The target was the tRNA-binding domain of the phenylalanine--tRNA ligase beta subunit from Xanthomonas axonopodis pv. citri.

Target sequence: GESLGQVVVARIVEAVRHPEADRLQVCSVDAGQGELMQIVCGAPNARAGLVAPLALVGAKIGELTITAAKLRGVASNGMLCSAKELGLDSDASGLFELPDDAPVGQALA

Starting minibinder: DIYEVYVGGTKTVPVELEDGDSASDYKIDVSFTNLDLLFASADVDGDNLIVTGERASKKVTFNVKVTNKKTGKYRKFTFYVRVKNPPQ

All structures here were computer models, and the effects on binding were predicted from them rather than measured.

## Round 1: T33K and L38M

With T33K and L38M, the binder ranked far lower than the starting design, which remained the running best. Loop residue T33 had only grazed target E85 and A92, while L38, in the binder's helix, had brushed target L64, I66, L71 and M79. The variant could not be placed reliably, and those light contacts did not reveal which change was responsible.

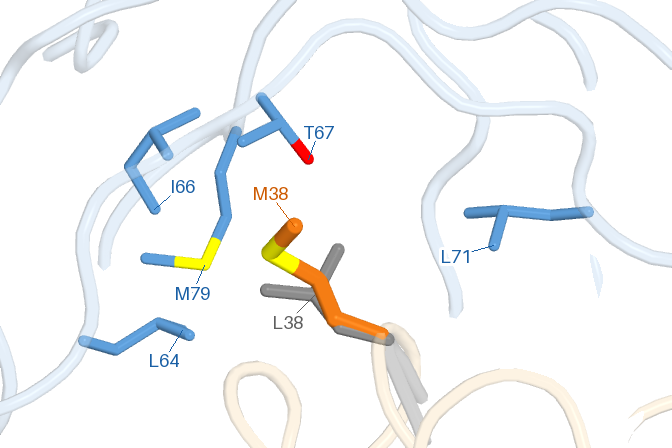
L38M beside target L64, I66, T67, L71 and M79, with the old side chain gray, the new one orange and target residues blue. Only one of the repeated predictions is pictured each time, with dashes for its possible hydrogen bonds; the text goes by what most predictions agree on, which may be fewer bonds.

## Round 2: D43E

D43E alone made the modelled interaction much weaker and was dropped. On strand 4, D43 had formed a salt bridge with target R72. Glutamate kept the charge, yet no dependable binding arrangement emerged, suggesting that this spot needed aspartate's shorter reach as well.

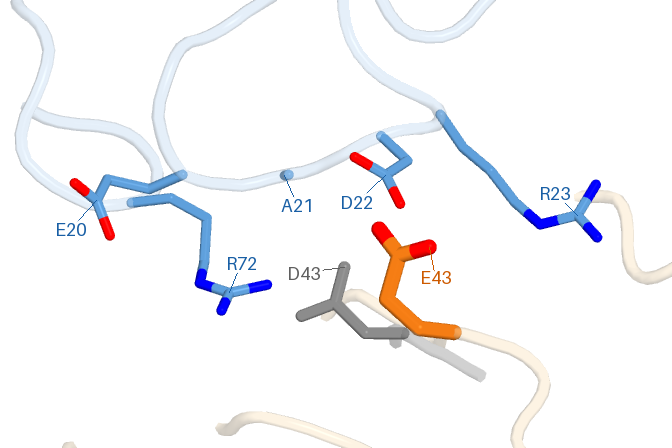
D43E with target E20, A21, D22, R23 and R72.

## Round 3: T33S and I50V

The design carrying T33S and I50V ranked higher and became the running best. Serine skimmed target E85 and A92 as threonine had, and position 50, on strand 5, made no lasting target contact either way. Each side chain became one carbon smaller, but the contacts did not explain the gain.

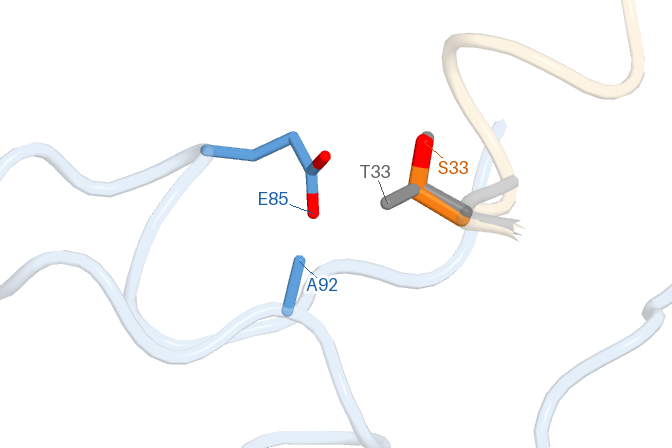
T33S near target E85 and A92.

## Round 4: F32Y and L38Y

F32Y with L38Y left the ranking about level, and neither was kept. L38 had rested against target L71; tyrosine instead met target L64, I66, A69 and M79 and hydrogen-bonded to the backbone of target T67. Meanwhile, loop residue Y32 largely gave up F32's packing against target L24. Gains and losses may have cancelled.

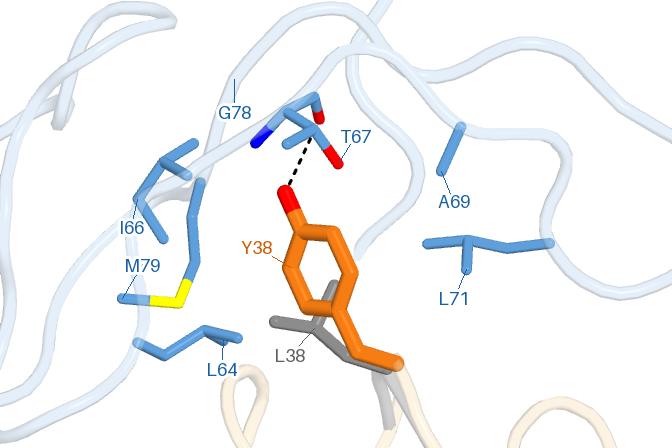
L38Y among target L64, I66, T67, A69, L71 and M79.

## Round 5: S41D and T78S

Together, S41D and T78S ranked much lower and were discarded. On strand 4, S41's hydrogen bond to target R72 gave way to salt bridges with target R23 and R72, while position 78, on strand 7, stayed off the interface. However, binder F32 shifted from target L24 to R23, binder L37 lost target C41, and binder D43 lost its hydrogen bond to the backbone of target D22. The new charge pairs may have come at the expense of the surrounding fit.

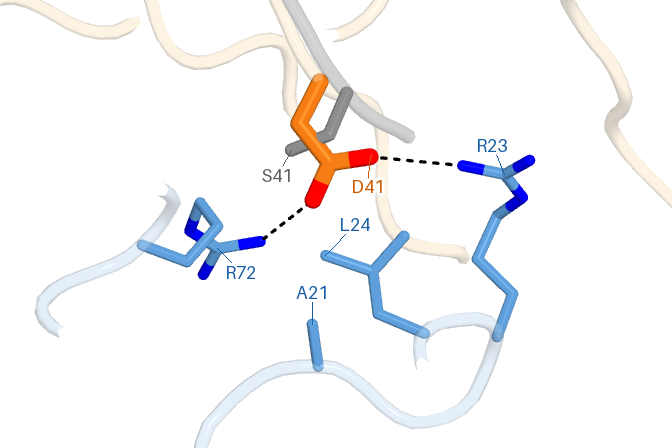
S41D with target A21, R23, L24 and R72.

## Round 6: D43A and R55N

The modelled interaction got far weaker with D43A and R55N, so the running best stood. Alanine could supply neither D43's salt bridge to target R72 nor its hydrogen bond to target D22, and loop residue R55 had only brushed target L64 and T67. The variant's placement was uncertain. Losing the aspartate was a plausible cause given round 2, though R55N may have contributed.

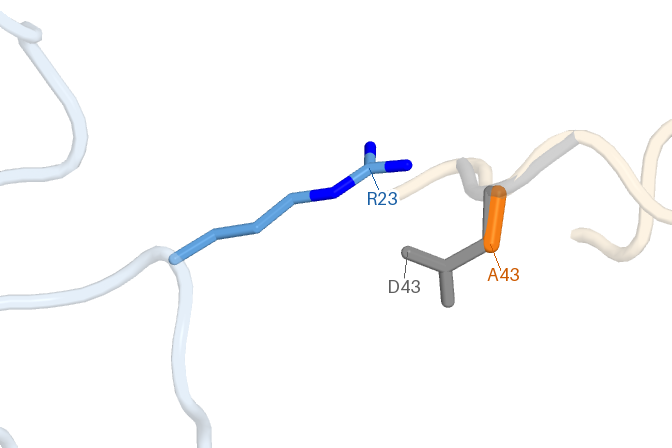
D43A near target R23, with the old binder overlaid on the new pose.

## Round 7: L35A and L38F

L35A and L38F strengthened the modelled interaction, and both were carried forward. In the helix, L35 had packed against target L64, M79 and E85; alanine kept only E85, adding a hydrogen bond through its own backbone. Position 38 switched from target L71 to L64. Trimming one side chain perhaps made room for the other, about a helical turn away.

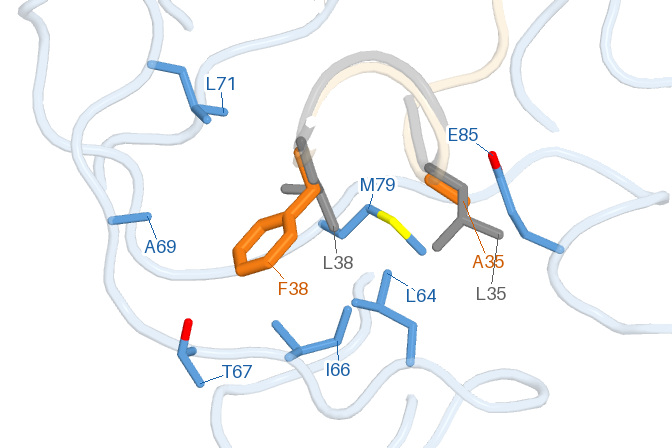
L35A and L38F with target L64, L71, M79, E85 and nearby residues.

## Round 8: A35L and V50I

Restoring two original residues through A35L and V50I probably weakened the modelled interaction, and neither was retained. Leucine reached target I61, L64, M79 and E85 but lacked alanine's backbone hydrogen bond, and binder L37 lost target C41. Position 50 still had no steady partner. Broader hydrophobic contact at position 35 brought no evident benefit.

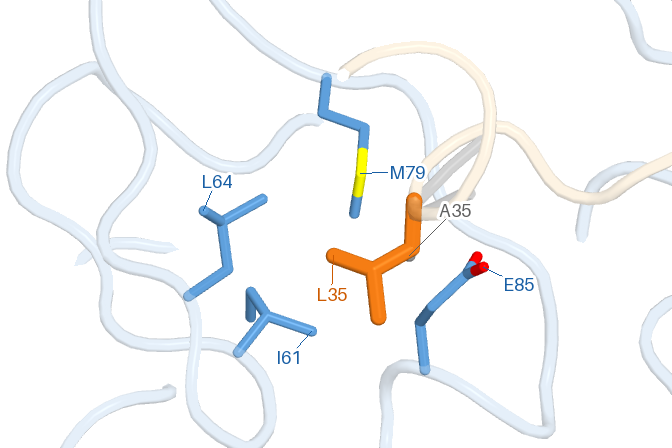
A35L beside target I61, L64, M79 and E85.

## Round 9: F38Q

F38Q ranked slightly higher and joined the running best. Glutamine kept the contact with target L64 and added target M79, although binder S41 lost its hydrogen bond to target R72. A flexible side chain may have suited this patch by laying its methylenes against it while leaving the amide in water.

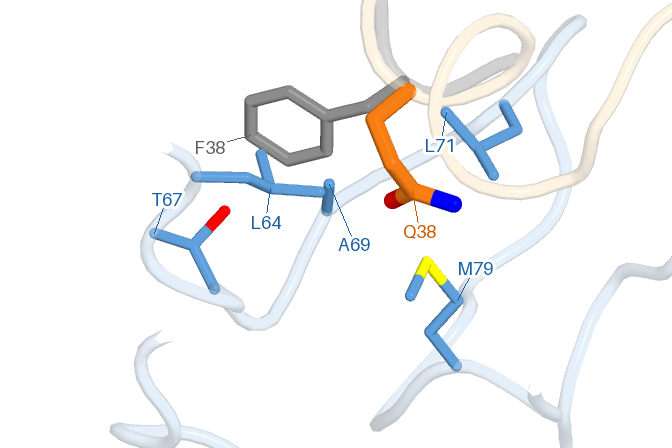
F38Q with target L64, T67, A69, L71 and M79.

## Round 10: S33W

After S33W the design ranked far lower, so serine stayed. S33 had sat at the fringe of target E85 and A92, and with tryptophan there was no convincing complex. Together with the lysine in round 1, this suggested little tolerance for large side chains just before the binder's helix.

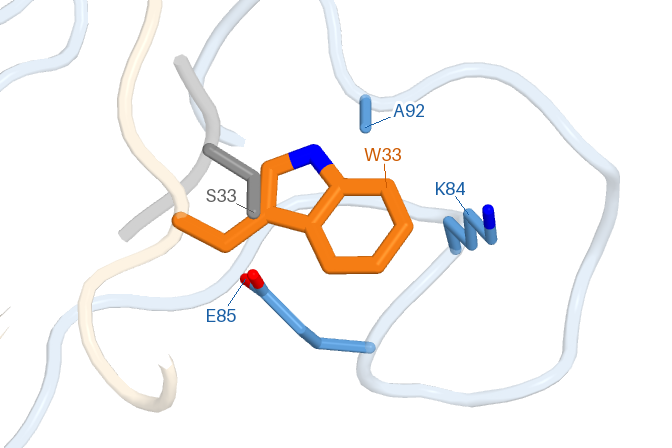
S33W near target K84, E85 and A92.

## Round 11: S22D and Q38M

Combining S22D with Q38M gave a weaker modelled interaction, and both were set aside. Binder loop position 22 had no steady target contact before or after. Methionine only skimmed target L64, T67, A69 and L71, giving up glutamine's packing against target L64 and M79, while binder E54 stopped packing against target L71. That looser fit seemed the likelier cause.

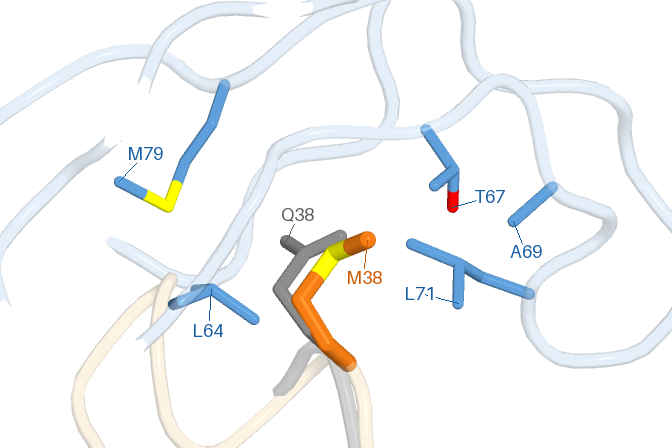
Q38M with target L64, T67, A69, L71 and M79.

## Round 12: V30Y

V30Y sent the design much lower in the ranking and was not kept. On strand 3, valine had packed against target R23 and hydrogen-bonded to it through the binder backbone. The tyrosine variant had no trustworthy placement, possibly because the ring was too bulky for so close an approach.

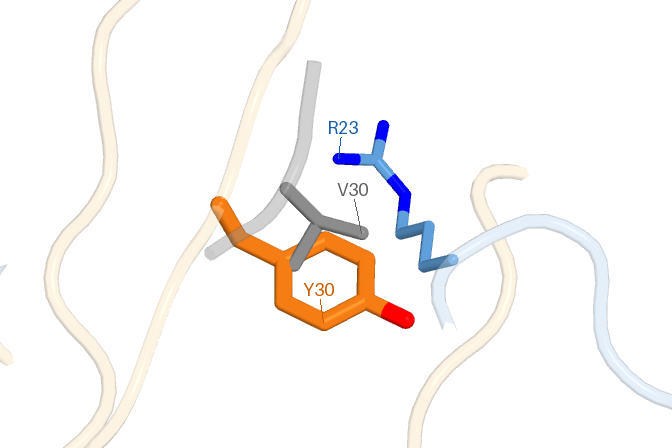
V30Y beside target R23.

## Round 13: N34Q and E54Y

With N34Q and E54Y the modelled interaction got stronger, giving a new running best. In the helix, Q34 preserved asparagine's hydrogen bond to the backbone of target G42 and its packing against target M79. It traded target C41 and L80 for E85 and L95, bonding to E85 through its own backbone. Loop residue Y54 kept glutamate's contact with target L71 and hydrogen bond to the backbone of target R72, and also packed against that arginine, a common partner for aromatic rings. Either change, or both, could have helped.

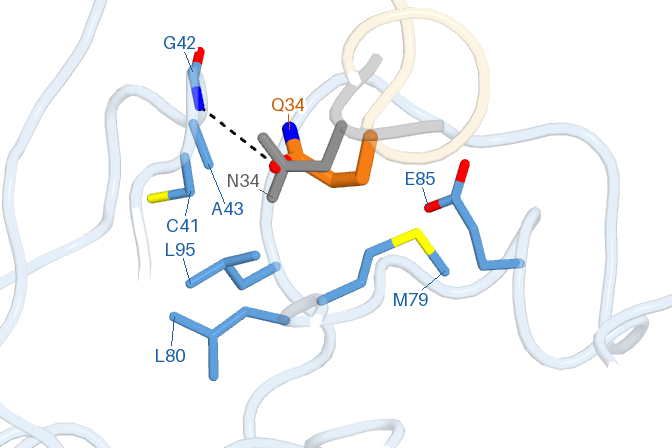
N34Q among target C41, G42, M79, L80, E85 and L95.

## Round 14: S22D and R82E

The ranking was essentially unchanged by S22D and R82E, which were left behind. Neither binder position 22 nor 82, on strand 7, engaged the target, though binder V44 lost its packing against target R23. The apparent tolerance of S22D pointed further toward Q38M as the liability in round 11.

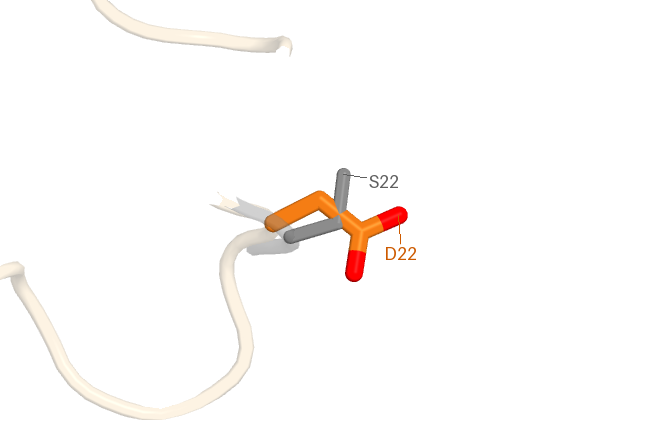
S22D, with no target residue close enough to draw.

## Round 15: Q38V and R55N

Q38V plus R55N weakened the modelled interaction greatly, and the running best was retained. Valine held target L64 but lost M79, and asparagine lost the hydrogen bond that R55 by then made to the backbone of target T65. Farther away, binder D43 lost its salt bridge to target R72, and the contacts around target R23 rearranged. The shorter side chains may have let the whole binder shift, but their effects could not be separated.

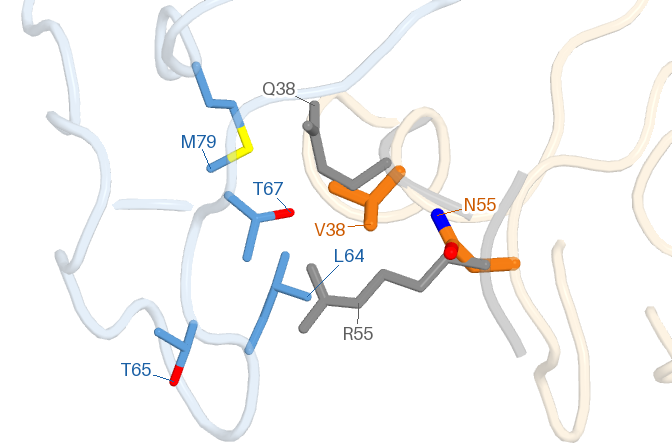
Q38V and R55N with target L64, T65, T67 and M79.

## The design and its interface

The best design overall came from round 13 and ranked far higher than the start. It carried T33S, N34Q, L35A, L38Q, I50V and E54Y.

Final sequence: DIYEVYVGGTKTVPVELEDGDSASDYKIDVSFSQADLQFASADVDGDNLVVTGYRASKKVTFNVKVTNKKTGKYRKFTFYVRVKNPPQ

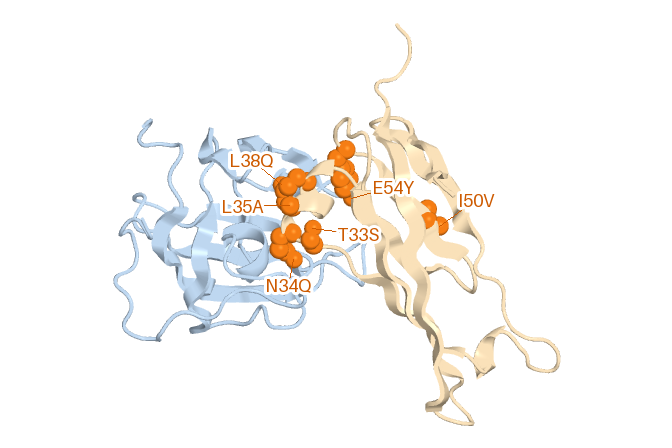
The whole final complex, with the target pale blue, the binder pale orange and side chains that differ from the start as orange spheres.

The predictions favored a binder helix that combined packing with backbone hydrogen bonds. Q34 reached target G42, M79 and L95, a small A35 sat against target E85, and a flexible Q38 spanned target L64 and M79. Hydrophobic F32, L37 and F39 on the binder covered target L24, C41, L64 and L71, although L37 and F39 were never varied.

Around the target's arginines, the models favored a close fit. Target R23 met the backbone of binder I28 and the compact V30 and V44. Target R72 paired with a short acid, binder D43, and lay against binder T52 and aromatic Y54. The binder's long R55 reached the backbone of target T65.

The clearest things to avoid, each predicted from a single change, were glutamate at binder position 43, tyrosine at 30 and tryptophan at 33. T33K, S41D, D43A, R55N and methionine or valine at 38 also appeared in lower-ranked designs, but always alongside another change.